Biochemist: A phenylalanine on one of the target's helices sits among several binder side chains. The target is a DUF7053 domain-containing protein from Ophiocordyceps australis, or possibly one domain of it: MSLTRHLVFSTSRPLPNSSRPAALSFLHNHLAMIDTNPLVVSRRRIPPPAPDNDAATQWYAITDKLFGGLTTVEYTCSMQDTPTGLRTHCRAPLGVQIAALWTLEGDEALSLREDVDLQCNALLAPFVKRTLLQSHATLVELLAQETRPKE

The starting minibinder has 91 residues: GEVGTVTLEVDEDSDPDAVEALRRFERAYIEAFDELVDQGLDDAELMLRMQLRGLAILDRPQAQAVARYLVEHGIIAPDSYAGREVARAVQ

Computed backbone of the complex, before any changes:
């Protein structure tokens, strides 16, 4: 008996006052992208867990604090730059896997799209989805700050 | 805008009655999230109340089976506050 949920969804948010080159540069900053998740307490680059031929993919070990800091979880995430954004695949305990494709869309009216394929225990899915949506909103706020003149 | 497609996968080798009980539990559990998420609960308390709402719609043997599932899969530690509340709810 398995209570595994496979949730496929997409979000898109406008990036007003952002340039495509600046937004793409931010998306290719892997540590900044990891740090959009406020639960992250540490992250480090690691070698690929299995041999592959894809030198363009970088691997990270990431540690989150859960339940207000009562416990931690360590997971791995691969990150691959694309011409229009970033492809990620995170693998965490309890069968949690998150594949995401971040895509910059548009020229003059930029938007940031995230396509998510989430596999996890159904009981965790609402909390994981909420965290992913919050991280996307945080990323949009950070991009807006990076592209605006300071006051 | 959010655009989403949700797909639930269930092991077809399982007992059909147990599968249906888990689906009913999950539906109530997720509906409880929508009702409770804005009440200022921390996530541990929110999850516990969602679990209790899902258990409440099942008969006793099914609720006990789901409670064992939660413990066996590490969702709830049996010696925690949440574990004791779930055990009490299905007695």
């Amino acid at each position: 008996m398995s209570l595994t949920r496979h949730l496929v969804f997409s979000t898109s948010r406008p990036l007003p006052n952002s340039s495509r080159p600046a937004a793409l540069s931010f998306l290719h900053n892997h540590l900044a992208m990891i740090d959009t998740n406020p639960l992250v307490v540490s992250r480090r680059r690691i070698p690929p867990p299995a041999p592959d031929n894809d030198a363009a993919t970088q691997w990270y070990a990431i540690t989150d604090k859960l339940f207000g800091g009562l416990t931690t979880v360590e997971y791995t995430c691969s990150m691959q730059d694309t011409p229009t954004g970033l492809r990620t695949h995170c693998r965490a305990p309890l069968g949690v896997q998150i594949a995401a494709l971040w895509t910059l869309e548009g020229d003059e009216a930029l938007s940031l799209r995230e396509d998510v394929d989430l596999q996890c225990n159904a009981l965790l899915a609402p909390f994981v989805k909420r965290t992913l949506l919050q991280s996307h909103a945080t990323l949009v706020e950070l991009l807006a700050q990076e592209t605006r003149p300071k006051e | 805008g959010e655009v989403g497609t949700v797909t639930l996968e269930v092991d077809e080798d399982s007992d059909p009655d147990a599968v249906e009980a888990l689906r009913r539990f999950e539906r109530a559990y997720i509906e409880a999230f929508d009702e409770l998420v804005d009440q200022g609960l921390d996530d541990a308390e929110l999850m516990l109340r969602m679990q209790l709402r899902g258990l409440a719609i099942l008969d006793r043997p099914q609720a006990q089976a789901v409670a064992r599932y939660l413990v066996e899969h590490g969702i709830i530690a049996p010696d925690s506050y949440a574990g004791r509340e779930v055990a009490r709810a299905v007695q």

How do they meet?

Structural biologist: That phenylalanine, target F127, lies mainly against the binder's second helix. Target L123 meets the first helix, and the binder's opening strand pairs with the target's. All these complexes are modelled, and every binding outcome is a prediction drawn from them, not a measurement.

Biochemist: Binder G4 only grazes target V8, F9 and S10. How does G4S affect recognition?

Structural biologist: Predicted recognition improves greatly, and the swap is kept. Serine merely brushes target L7. Binder I75 gains target L124, while contacts with target T11 and A122 go, as does binder V3's backbone bond to target S10. The strand may be settling differently, since serine's own contact explains little.

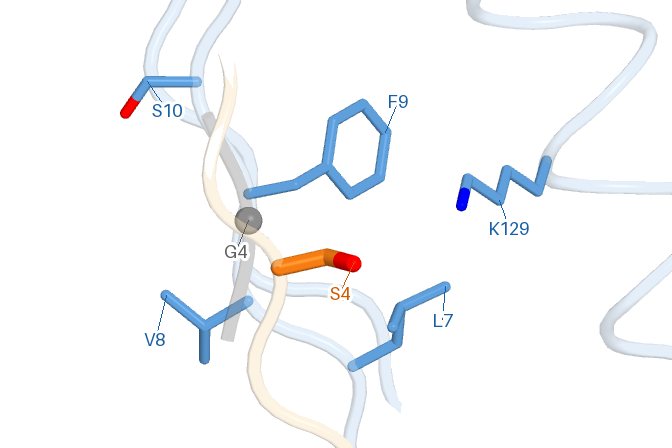
G4S near target L7, V8, F9 and S10, with the old side chain gray, the new one orange and target residues blue. Throughout, dashed lines are the polar contacts of just the one model drawn; the text follows the consensus of the predictions, so the two can differ.

Biochemist: Binder I75, in a loop, now rests on target L124. Would I75L help or hurt?

Structural biologist: It is predicted to help, and it joins G4S in the best design so far. Leucine reaches both target L123 and L124, so branching farther from the backbone probably suits this nonpolar patch.

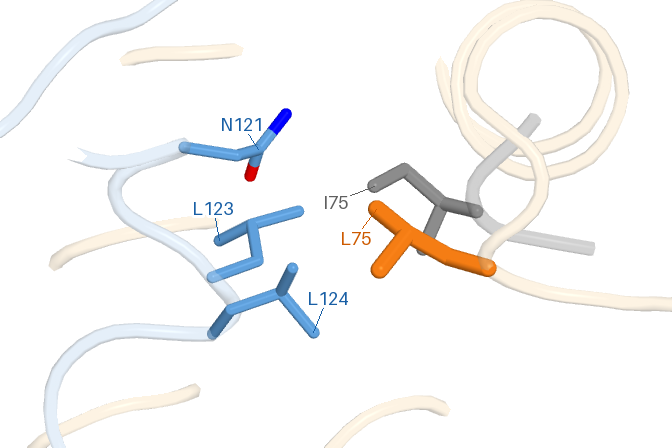
I75L beside target N121, L123 and L124.

Biochemist: Binder E26, on the first helix, touches target L3 and L123 and forms a salt bridge with target R5. Your verdict on E26Y: tighter, looser or the same?

Structural biologist: About the same, as modelled, so glutamate stays. Tyrosine gives up the salt bridge but lies against target L3, A122 and L123. Added packing may offset the lost charge pair.

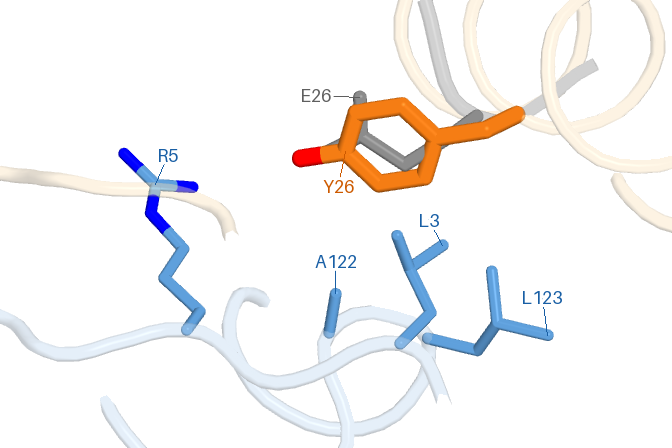
E26Y among target L3, R5, A122 and L123.

Biochemist: What's the likely effect of shortening that same glutamate, with E26D?

Structural biologist: Likely no real change in predicted binding, and it isn't adopted. Aspartate still touches target L3 and L123 and pairs with target R5, apparently doing the same job.

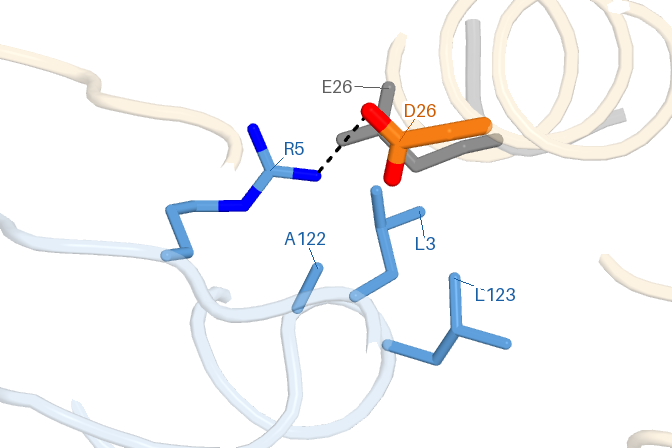
E26D among target L3, R5, A122 and L123.

Biochemist: Binder E2, just before the strand, lies on target L7 and F9 and pairs with target K129. What does E2V do to recognition?

Structural biologist: Predicted recognition suffers badly. Valine retains only target F9, and binder V3 and T5 lose their backbone bonds to target V8 and H6. The long, charged glutamate may hold this end of the strand in place.

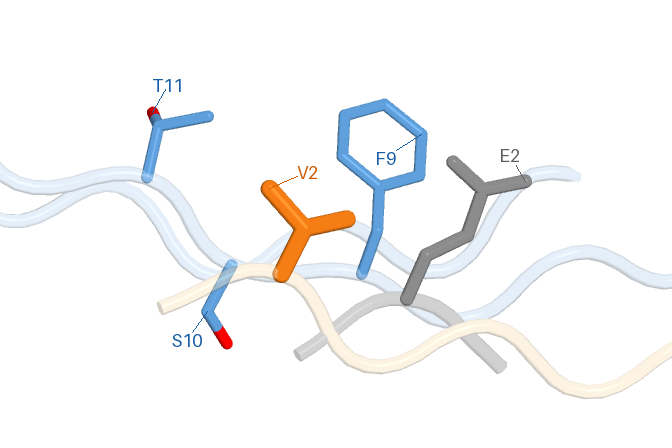
E2V near target F9, S10 and T11, with the old binder laid onto the new pose.

Biochemist: Binder D43, on the second helix, touches target F127 and makes a salt bridge to target R130. Would D43F help or hurt?

Structural biologist: Hurt, and severely, by the prediction. No reliable bound arrangement emerges, so I can't describe new contacts. A bulky ring may crowd target F127, and the lost charge could also contribute.

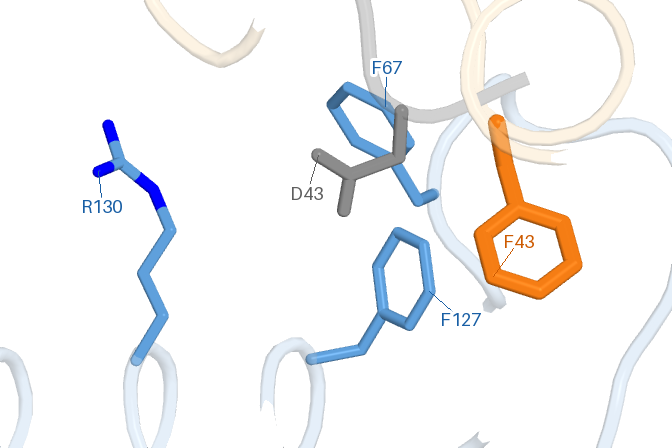
D43F with target F67, F127 and R130.

Biochemist: Binder F33, on the first helix, sits against target P126 and F127. Is F33D tighter, looser or the same?

Structural biologist: Tighter, as computed, and it is carried forward with G4S and I75L. Aspartate takes over the salt bridge to target R130 from binder D43, and binder V37 now meets that arginine too. This position seems better used for complementing a positive charge than for ring packing.

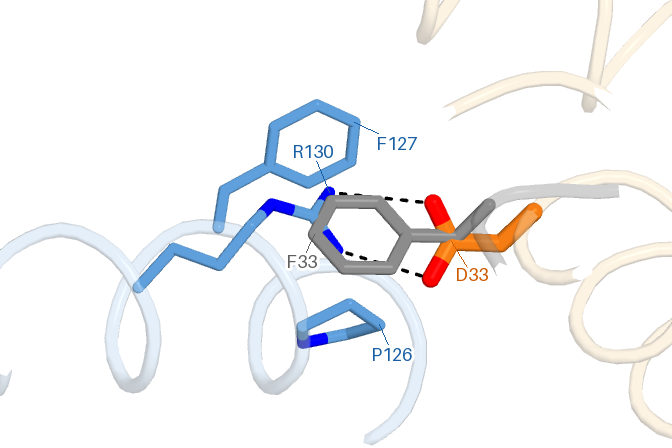
F33D beside target P126, F127 and R130.

Biochemist: Binder L8, in the strand, contacts target L3. What's the likely effect of L8I?

Structural biologist: Little change in predicted binding, so leucine remains. Isoleucine also contacts target L3, suggesting either shape serves. Elsewhere, binder A44 parts from target F67 at no evident cost.

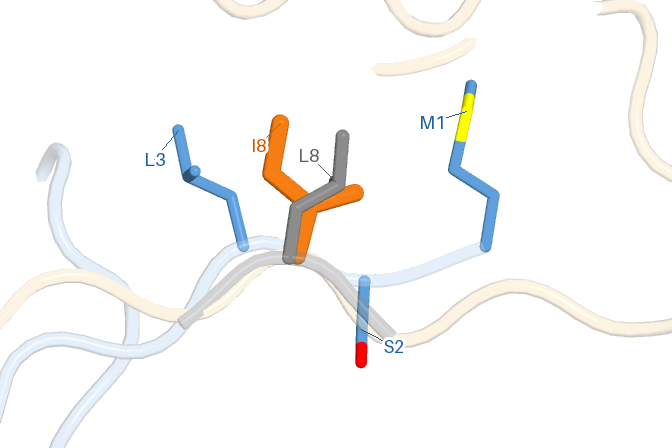
L8I beside target M1, S2 and L3.

Biochemist: Binder E26 still meets target L3, R5 and L123. With F33D in place, how does E26Y affect recognition?

Structural biologist: Modelled recognition again looks essentially the same, and the swap is left out. Tyrosine once more covers target L3, A122 and L123 without the salt bridge, so the trade seems even in both backgrounds.

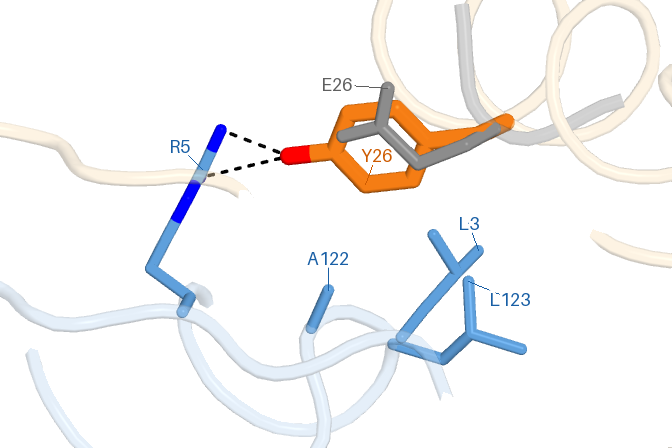
E26Y with target L3, R5, A122 and L123.

Biochemist: Binder F25, on the first helix, presses against target L123. Does F25Y help or hurt?

Structural biologist: It is predicted to hurt a great deal, and the binder can't be placed with confidence. Tyrosine adds only a hydroxyl, which may lack room or a hydrogen-bond partner in this nonpolar spot.

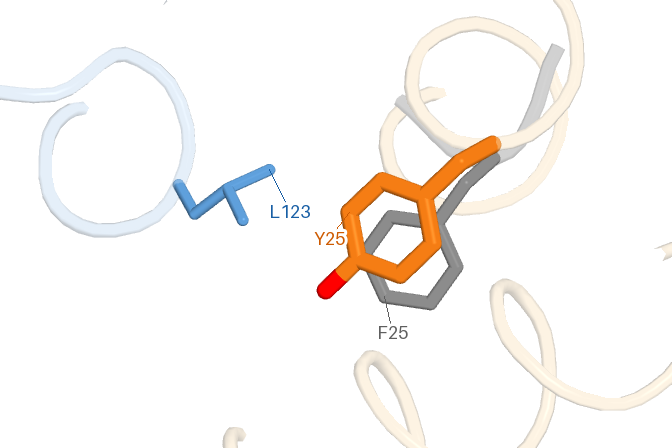
F25Y beside target L123, with the variant laid onto the earlier design's pose.

Biochemist: Binder E9, in the strand, pairs backbone to backbone with target S2 and has a further hydrogen bond to it. Your verdict on E9D?

Structural biologist: About the same computed binding, so E9 stays. The backbone pairing survives, while the further bond goes, along with binder D11's bond to the backbone of target M1. Strand pairing probably matters more here than those extras.

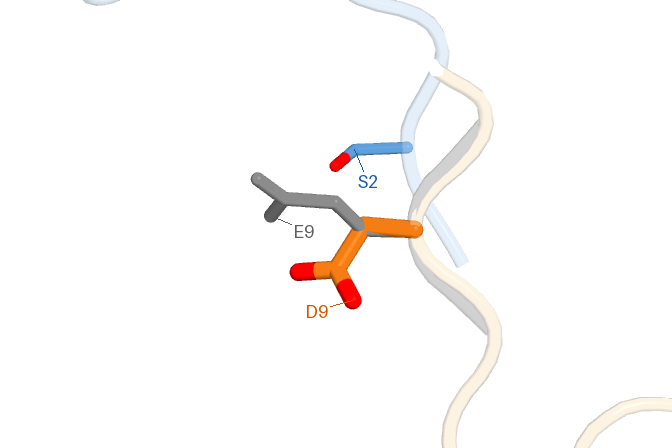
E9D beside target S2.

Biochemist: Binder M47, on the second helix, leans on target F127. What should we expect from M47L?

Structural biologist: A loss in predicted binding. Leucine still touches target F127, but hydrogen bonds from binder E9 to target S2 and binder H73 to target M1 disappear. Flexible methionine may fit the ring better, though the local contacts don't explain those distant losses.

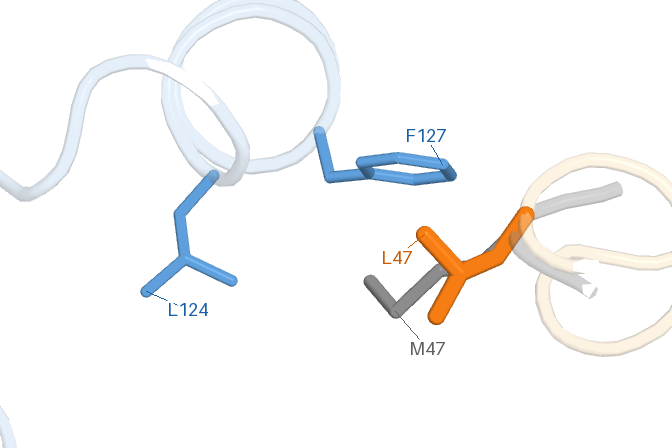
M47L near target L124 and F127.

Biochemist: Binder Y29, on the first helix, lies against target L123 and hydrogen-bonds to its backbone. Can you help me understand what Y29S does to recognition?

Structural biologist: Predicted recognition suffers greatly, with no trustworthy pose to inspect. Serine has a hydroxyl too, but is presumably too short to reach that backbone or replace the ring's surface.

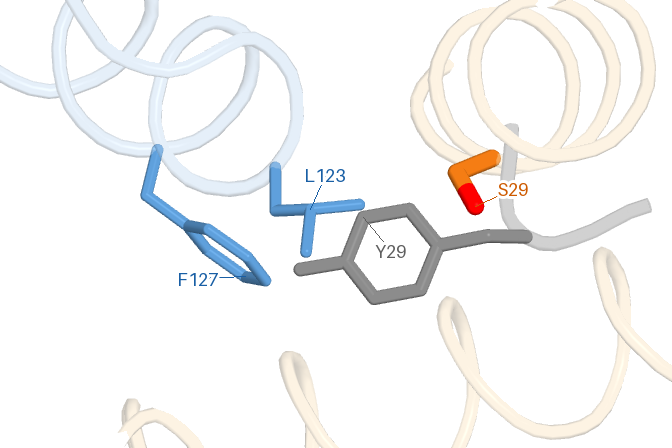
Y29S near target L123 and F127.

Biochemist: Binder L46, on the second helix, contacts target F127. Would L46N help or hurt at this step?

Structural biologist: Hurt, by a wide predicted margin, and the binder's placement becomes uncertain. Asparagine is similar in size, so the likely trouble is burying a polar amide against a phenyl ring.

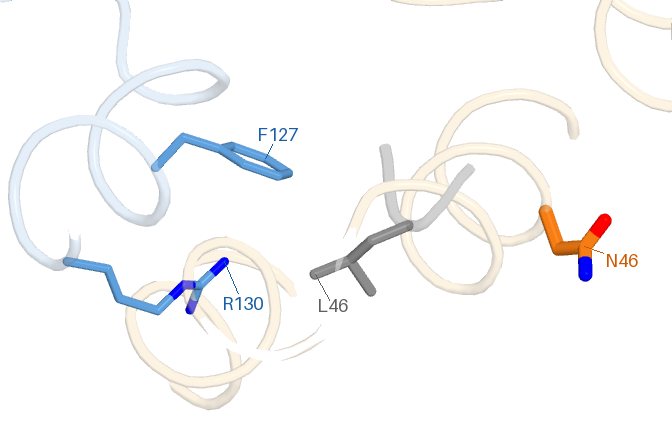
L46N near target F127 and R130, with the variant laid onto the earlier design's pose.

Biochemist: The binder's loop residue L75 now touches target N121, L123 and L124. Tighter, looser or the same with L75R?

Structural biologist: Far looser, as modelled. Arginine keeps target N121 and L123 but loses L124, and binder Y69 and H73 lose hydrogen bonds to target N121 and M1. A long, charged side chain seems ill suited to those leucines.

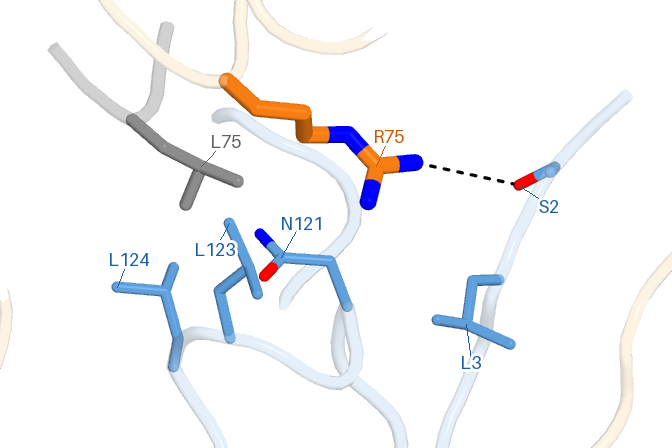
L75R among target S2, L3, N121, L123 and L124.

Biochemist: Binder L22, on the first helix, spans target M1 and L3. What's the likely effect of L22A?

Structural biologist: A large loss in predicted binding. Alanine reaches only target M1. Binder V6 also loses target L3, and binder S4 loses a hydrogen bond it had formed with target R5. Leucine's bulk probably braces the paired strands.

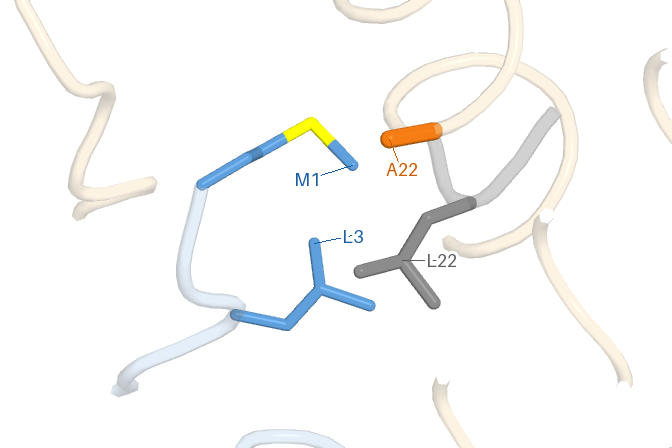
L22A beside target M1 and L3.

Biochemist: Back to binder F25, against target L123. How does F25W affect recognition?

Structural biologist: Computed recognition suffers sharply, leaving no dependable complex. With both tyrosine and tryptophan faring so poorly, I infer a space that fits phenylalanine and little more.

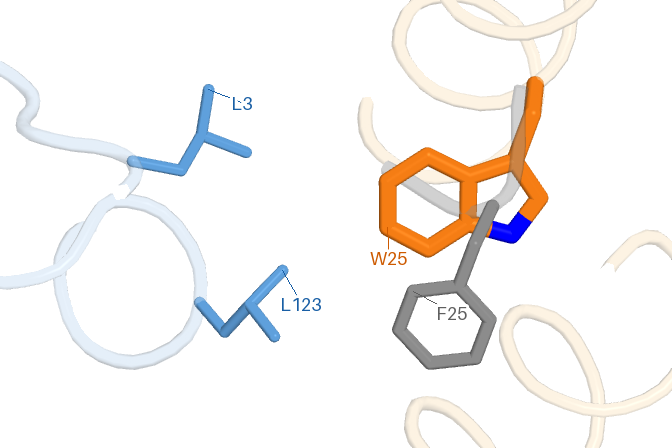
F25W near target L3 and L123, with the variant laid onto the earlier design's pose.

Biochemist: Binder E26 rests on target L3 and L123 and pairs with target R5. Would E26S help or hurt?

Structural biologist: It is expected to hurt. Serine forms no salt bridge and scarcely reaches either leucine. Tyrosine managed without the charge and aspartate with less length, so giving up packing and charge together is probably what costs.

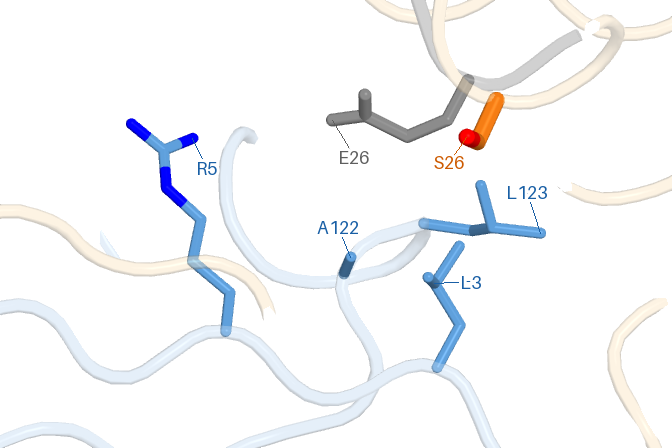
E26S among target L3, R5, A122 and L123.

Biochemist: Which design comes out best overall?

Structural biologist: G4S+I75L+F33D, which is predicted to bind far better than the start and has a confidently modelled interface: GEVSTVTLEVDEDSDPDAVEALRRFERAYIEADDELVDQGLDDAELMLRMQLRGLAILDRPQAQAVARYLVEHGLIAPDSYAGREVARAVQ

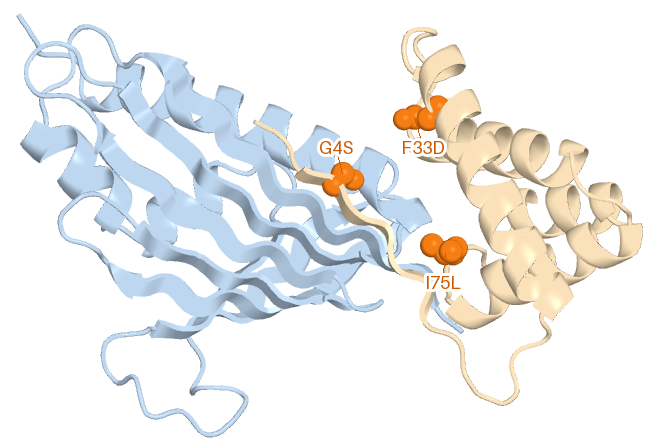
The whole final complex, with the target pale blue, the binder pale orange and the side chains of G4S+I75L+F33D as orange spheres.

Biochemist: So what does this target want from a binder?

Structural biologist: The predictions favor a paired strand backed by closely fitted nonpolar side chains. Binder V3, T5, T7 and E9 bond through their backbones to target V8, H6, T4 and S2, a register shifted by two residues from the start. Serine is preferred to glycine at binder position 4, and leucine at binder position 22 covers target M1 and L3.

Around target L123 and L124, they favor binder F25, Y29 and L75. Target F127 is best served by nonpolar neighbours, including binder L46 and M47. Acidic residues suit the nearby positive charges, with binder E2 facing target K129 and binder D33 facing target R130. Binder position 26 accepts glutamate, aspartate or tyrosine, all of which reach target L3 and L123, while binder positions 8 and 9 tolerate the conservative swaps tried.

On the binder, the predictions argue against enlarging F25, cutting L22, E26 or Y29 down to a very small side chain, or putting polar or charged groups at 46 and 75. They also disfavor valine at 2, phenylalanine at 43 and leucine at 47.